Our target is a DUF104 domain-containing protein from Chloroflexota, possibly just one domain of it: MIYKVSYVVVGKKHPGEIINMDTPPRVGDRVQLGDEMFEITEVVDLMPPRGEFAYLHATCRPVKQTSSTTETEDH

Our starting binder is a nanobody, numbered sequentially along its chain: QVKLQESGGGLVQPGESLTLSCAVSVRTSDLLMSGWYRQAPGKQREMVASILIGGLTDYLDSVKGRFTVSRDNTKNTVKLQMNSLKPEDTAIYYCNAAQKVSSGADHYWGQGTQVTVSS

Predicted complex (target, then binder):
């Protein structure tokens, strides 16, 4: 089964991307779009599977972190 | 419910152009996806062109470079410009939309408009 996935970014300006995949995206997965990493927050079926492919929408947001505090620092 | 009404089909000669239009009864800016599918006699319905809520577009390989999908969010219409038409493009063309609901999407289809390219 081929999954055609439209990734749409929220939380910052980014054009998104359409990628063909052989496994479905899942909420919580990470995806790299361009040079940035994003976390998938929602997956919606745009067209039910019909034979050889499915069309999905994946909302995603930047992986925020890095962030400053993350590091682990110490403790 | 979302209502979709296509227009613009007709009979043309190879190499000519047509513009299909789809009037949408809700804000097109709120649709997860809208676009065009086609079905020729004896074949399965196939996606021809789509435009997604973020603005990206996607095309069937055999129409890339000849067809262009666009969306006018002020008029709530979706259009398909079809250039360099070939007999193989003969089909009923359907407007399609996916509207986000709670945790999924509802899918809507128009009644179709016939495009015939004479051979």
């Amino acid at each position: 089964m081929i999954y055609k996935v439209s990734y749409v970014v929220v939380g910052k300006k980014h054009p998104g991307e359409i990628i063909n995949m052989d496994t479905p995206p899942r909420v919580g997965d990470r995806v790299q779009l361009g040079d940035e990493m994003f976390e998938i927050t929602e997956v919606v079926d745009l067209m039910p599977p019909r034979g050889e492919f499915a069309y999905l929408h994946a909302t995603c947001r930047p992986v925020k972190q890095t962030s400053s505090t993350t590091e682990t620092e110490d403790h | 419910q979302v209502k979709l009404q296509e227009s613009g089909g007709g009979l043309v000669q190879p190499g000519e152009s047509l513009t299909l239009s789809c009037a949408v009864s809700v804000r097109t800016s709120d649709l997860l996806m809208s676009g065009w599918y086609r079905q020729a006699p004896g074949k399965q319905r196939e996606m021809v062109a789509s435009i997604l809520i973020g603005g990206l577009t996607d095309y069937l390989d055999s129409v890339k470079g000849r067809f262009t999908v666009s969306r006018d969010n002020t008029k709530n219409t979706v259009k398909l410009q079809m250039n360099s038409l070939k007999p193989e493009d003969t089909a009923i063309y359907y407007c399609n939309a996916a509207q986000k609901v709670s945790s999924g999407a509802d899918h809507y289809w128009g009644q179709g408009t016939q495009v015939t390219v004479s051979s």

The site lies mostly on the target's strands, around residues 4 to 8, 15 to 18 and 42 to 57, including some adjoining loop residues. Every structure and effect on binding here is a model's prediction, presumably a reasonable guess but never a measurement. We compare each variant with the best design so far, the reference. At first that is the starting nanobody, which the model cannot place with confidence.

## L52Q and I53Y

We begin in CDR2 with L52Q and I53Y, and predicted affinity is about the same. Trading two aliphatic side chains for an amide and a phenol leaves the placement uncertain, so we keep the reference.

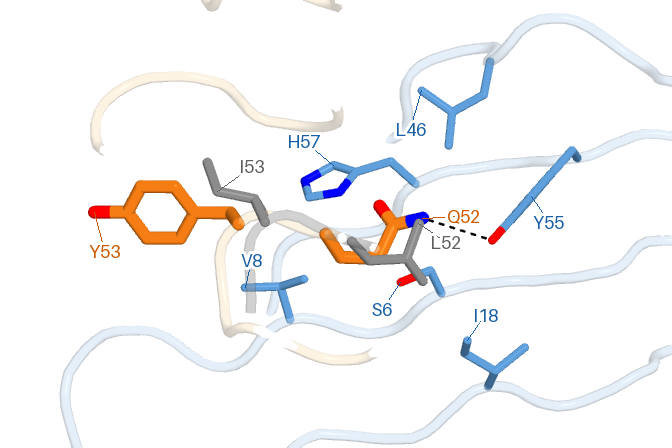
L52Q and I53Y near target S6, V8, I18, L46, Y55 and H57, with old side chains gray, new ones orange and target residues blue. Here and below, any dashes link polar atoms that lie close in one sampled model; only those that persist from model to model count as bonds in the text.

## M33L

In CDR1, M33L makes little difference to predicted binding. One hydrophobic residue replaces another, the nanobody still has no dependable position, and the swap is dropped.

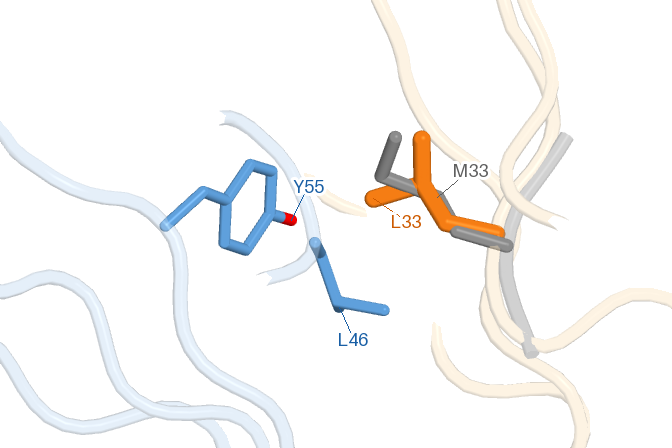
M33L beside target L46 and Y55.

## Q99L

With Q99L in CDR3, the nanobody is expected to bind much as before. The greasier side chain brings no reliable docking, so Q99 stays.

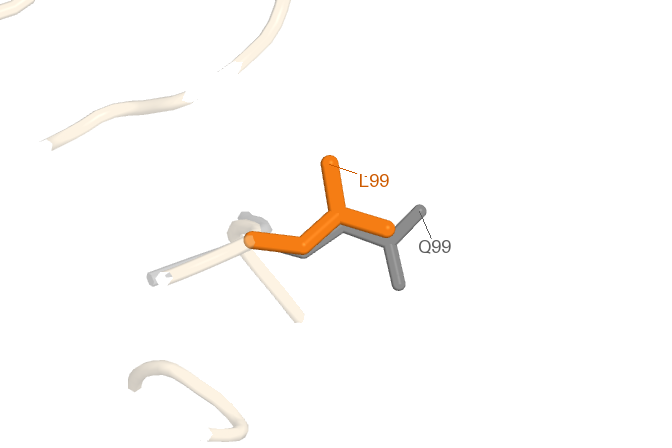
Q99L, with no target residue close enough to draw.

## L56G and H107Q

Pairing L56G in CDR2 with H107Q in CDR3 leaves predicted affinity essentially level. G56 now grazes target I18, and Q107 hydrogen-bonds to the backbone of target L46. These contacts bring no clear gain, and neither swap is kept.

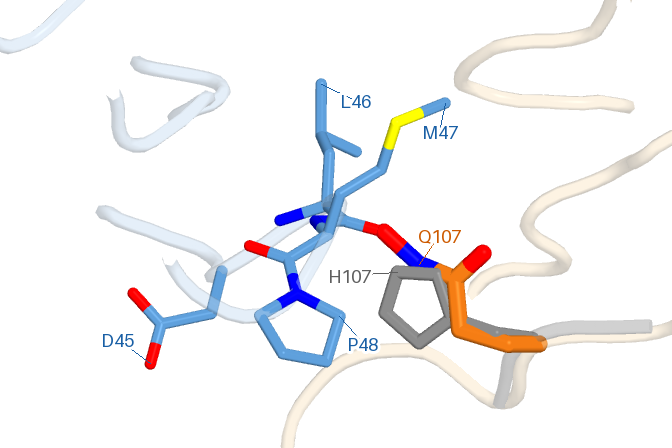
H107Q alongside target D45, L46, M47 and P48.

## L52F

L52F, in CDR2, is predicted to bind far more tightly. The nanobody now has a defined pose, with F52 resting against target S6, I18, L46 and Y55. A broad, flat ring plausibly covers this largely hydrophobic patch better than leucine can. This becomes the reference.

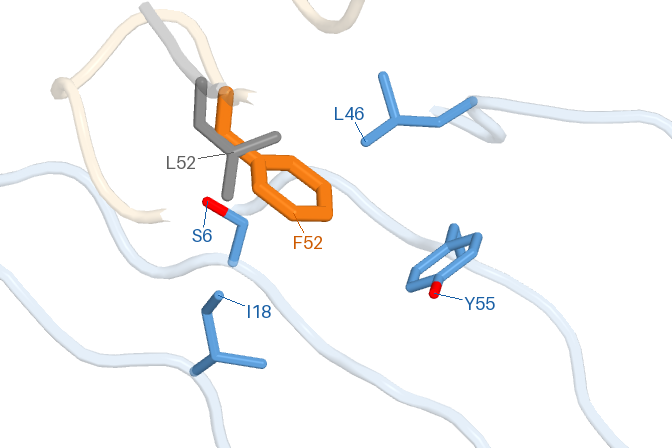
L52F among target S6, I18, L46 and Y55.

## D58Y

For D58Y, at the end of CDR2, predicted affinity is far lower. D58 forms a salt bridge with target K4 and a hydrogen bond with target Y55; with tyrosine, the whole pose becomes uncertain. Lost charge, added bulk or both could be responsible. We keep D58.

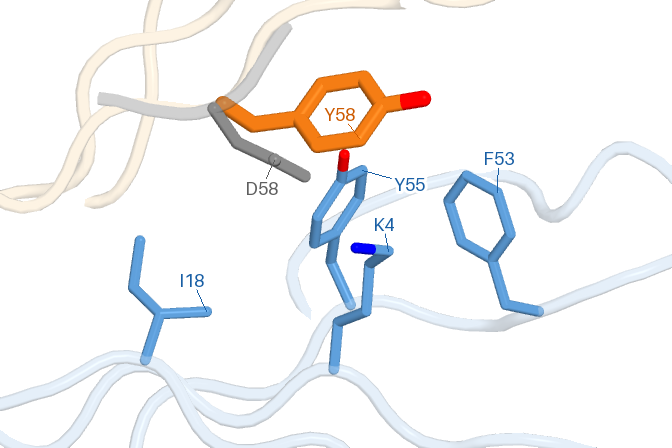
D58Y laid onto the earlier design's pose, near target K4, I18, F53 and Y55.

## G104R and A105L

Together, the CDR3 swaps G104R and A105L give a poorer predicted binder. G104 brushes target V44, while R104 finds no steady partner. L105 presses against target V44 and L46, where alanine only skimmed V44 and D45, but binder H107 stops leaning on L46. The loop may be displaced, though we cannot blame either swap alone. Both are dropped.

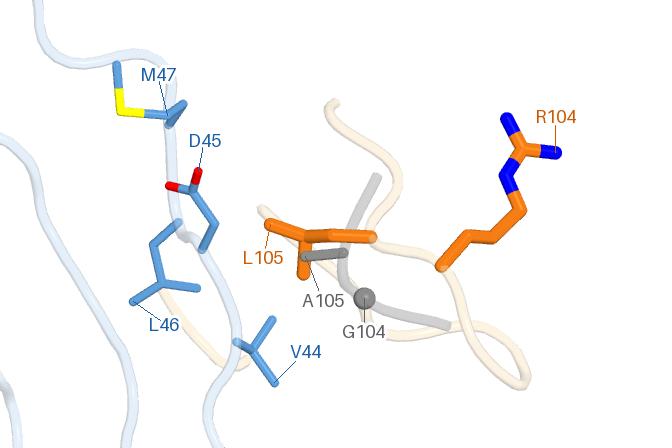
G104R and A105L by target V44, D45, L46 and M47.

## I53F and G54I

Back in CDR2, I53F with G54I is predicted to bind more weakly. The original residues only graze target V8, with I53 also brushing H57. Both replacements sit against V8, and I54 reaches target G16 and E17. The contacts don't explain the loss, and the reference stands.

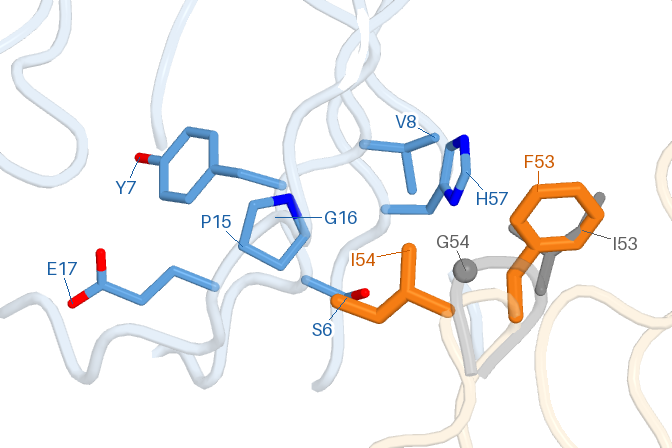
I53F and G54I near target S6, Y7, V8, P15, G16, E17 and H57.

## G54N and G104R

Combine G54N with G104R, and predicted affinity is higher. Where glycine just skimmed target V8, N54 lies against it and hydrogen-bonds to target S6 and the backbone of Y7. R104, like G104, only brushes target V44. The small amide, well suited to exposed backbone, looks the likelier contributor, but the swaps are not separated. Both enter the reference.

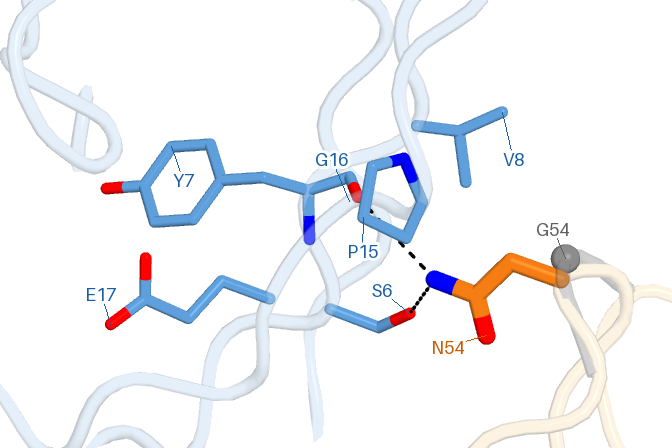
G54N beside target S6, Y7, V8, P15, G16 and E17.

## D58E

D58E is about as good a predicted binder as the reference. Glutamate preserves the salt bridge to target K4 and lies against I18 and Y55, although the hydrogen bond to Y55 goes, as does binder M33's contact with that ring. Retaining the charge seems to be enough. D58 stays.

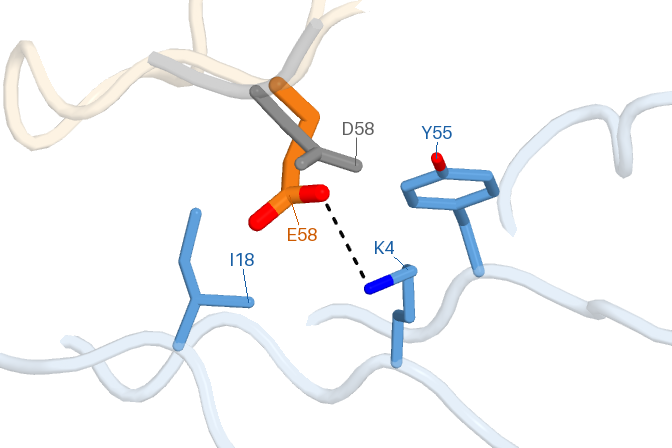
D58E with target K4, I18 and Y55.

## N54F

N54F is expected to be a far weaker binder. A phenyl ring cannot make asparagine's hydrogen bonds to target S6 and Y7, and the model no longer settles on a pose. Since glycine does support one, bulk is probably part of the trouble. We retain N54.

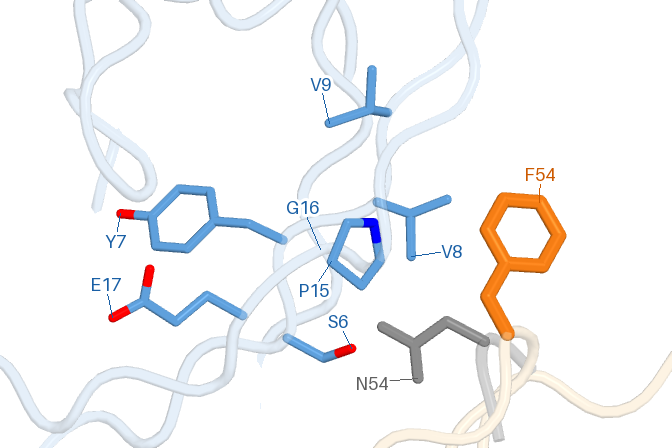
N54F near target S6, Y7, V8, V9, P15, G16 and E17.

## F52R

Predicted affinity is lower with F52R. Arginine keeps contact with target I18 and hydrogen-bonds to S6, but gives up L46 and Y55. Binder N54 trades its hydrogen bonds for one to the backbone of target P15, L56 meets target G16, and D58 loses its bond to Y55. The ring apparently holds CDR2 in register, so F52 remains.

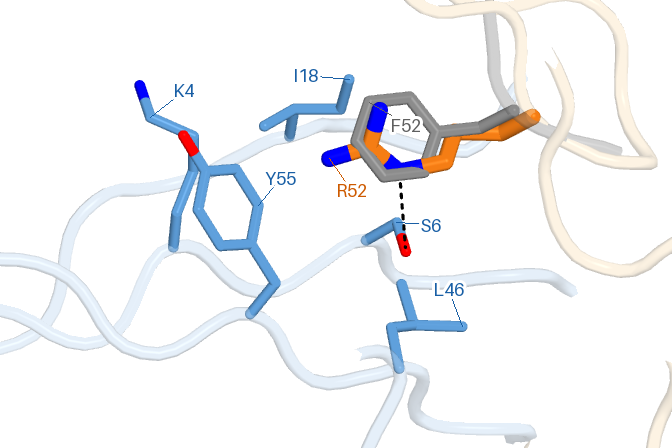
F52R among target K4, S6, I18, L46 and Y55.

## R104K

R104K leaves predicted affinity practically unchanged. Both long, positive side chains make only glancing contact with target V44, which suggests a peripheral position. The reference keeps arginine.

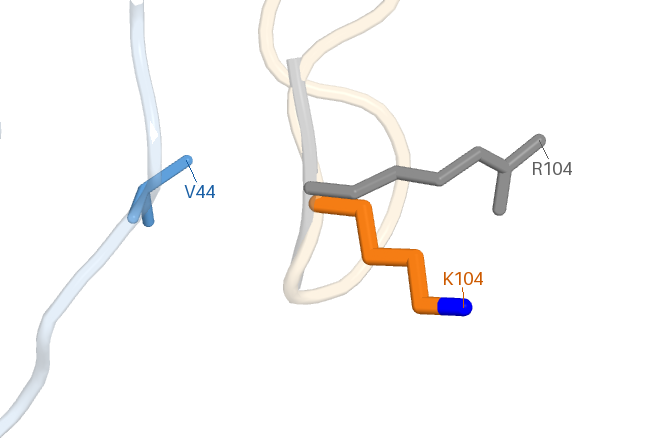
R104K next to target V44.

## S50G

The CDR2 swap S50G is predicted to bind about as tightly as the reference. Serine's faint contact with target Y55 disappears, while binder H107 picks up target P48. The hydroxyl seems to contribute little in this design, and the swap is not adopted.

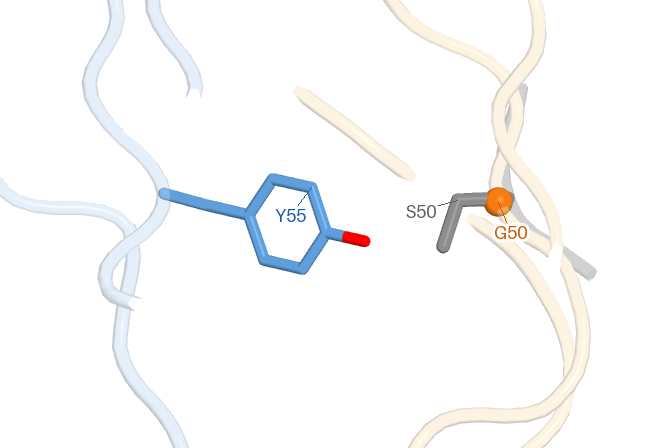
S50G beside target Y55.

## H107L

With H107L in CDR3, we get a better predicted binder. Histidine lies against target L46 and M47 and hydrogen-bonds to the L46 backbone; leucine keeps only M47. Elsewhere, binder M33 also reaches target M47 and S50 gains a hydrogen bond to target Y55, while N54 loses its bond to S6. A better hydrophobic fit around the methionine may outweigh the lost bonds. This is our new reference.

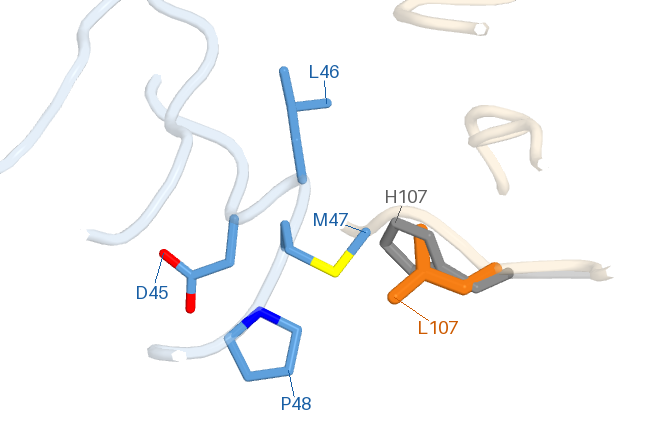
H107L alongside target D45, L46, M47 and P48.

## S50K

S50K is predicted to bind far more weakly. Lysine still touches target Y55 but lacks serine's hydrogen bond, and the binder's framework M47 loses target F53. New contacts from binder N54 to target S6 and from D58 to K4 do not compensate. Because glycine was tolerated earlier, length or charge is the likelier problem. S50 stays.

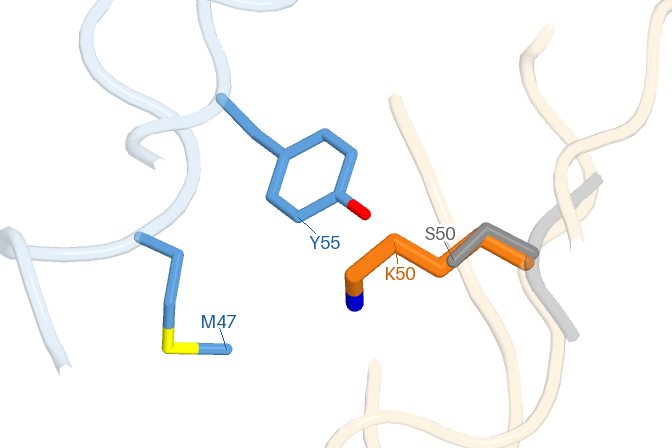
S50K near target M47 and Y55.

## D58W

Predicted affinity is far lower for D58W. Tryptophan rests against target K4, without aspartate's salt bridge or its hydrogen bond to Y55. Binder M33 and S50 lose interactions with Y55, and binder M47 leaves target F53, although L107 gains target P48. As with tyrosine, a large neutral ring seems a poor substitute for an acid, and we discard it.

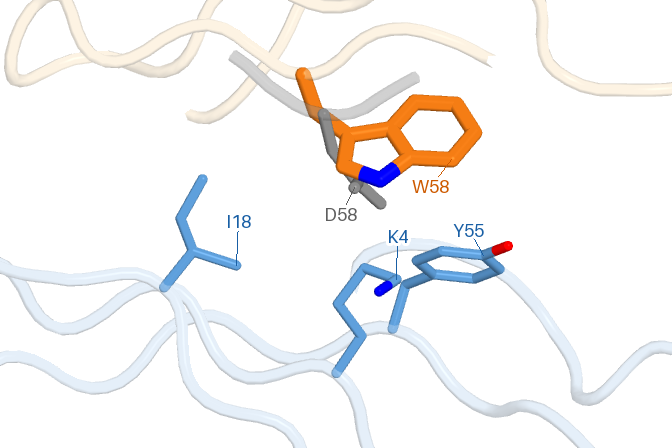
D58W with target K4, I18 and Y55.

## A105V

A105V, in CDR3, is expected to be a weaker binder. Alanine lightly touches target V44, D45 and L46; valine sits more firmly on V44 and L46, but binder L32 loses V44. As with leucine earlier, extra bulk here may push a neighbor off the target. We keep alanine.

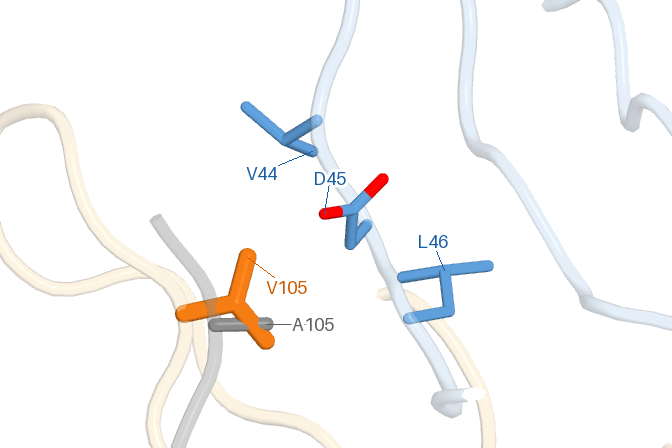
A105V by target V44, D45 and L46.

## V101A

Also in CDR3, V101A hardly shifts predicted affinity. Neither side chain has a steady target contact. Binder S103 and A105 gain backbone-to-backbone hydrogen bonds with target D45, and R104 settles against it, yet without a clear benefit. The reference is unchanged.

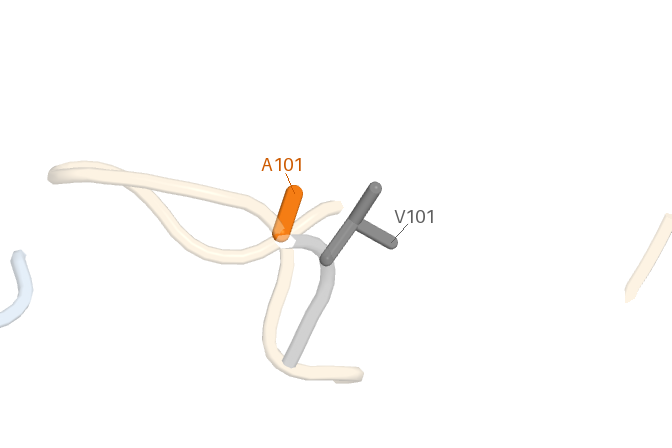
V101A, with no target residue within drawing range.

The best design overall carries L52F, G54N, G104R and H107L. It has a confidently modelled interface and is predicted to bind far more tightly than the start: QVKLQESGGGLVQPGESLTLSCAVSVRTSDLLMSGWYRQAPGKQREMVASIFINGLTDYLDSVKGRFTVSRDNTKNTVKLQMNSLKPEDTAIYYCNAAQKVSSRADLYWGQGTQVTVSS

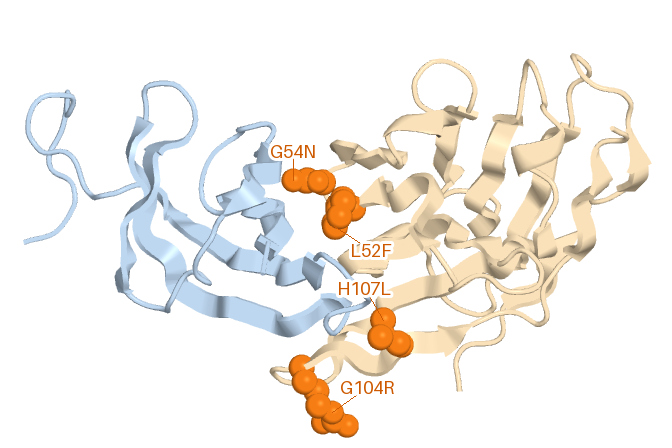
The whole final complex, with the target pale blue, the binder pale orange and side chains that differ from the start as orange spheres.

So what does this target want? The predictions favor an aromatic ring at binder position 52, covering target S6, I18, L46 and Y55. Position 58 needs an acid, aspartate or glutamate, facing target K4. They also favor a small polar residue at 54, where asparagine reaches the backbone of target Y7, and leucine over histidine at 107, against target M47.

Around these, binder L32, M33, I53 and L56 and the framework residues Y37, M47 and W109 supply mostly hydrophobic contact, and K100 forms a salt bridge with target E42. The variants say little about what is best at those positions. Positions 101 and 104 tolerate the modest changes tried.

The predictions argue for keeping positions 50 and 105 small, and against arginine at 52, large hydrophobic residues at 54 and aromatics at 58. On this surface, a bigger side chain often adds contact of its own while costing its neighbors theirs.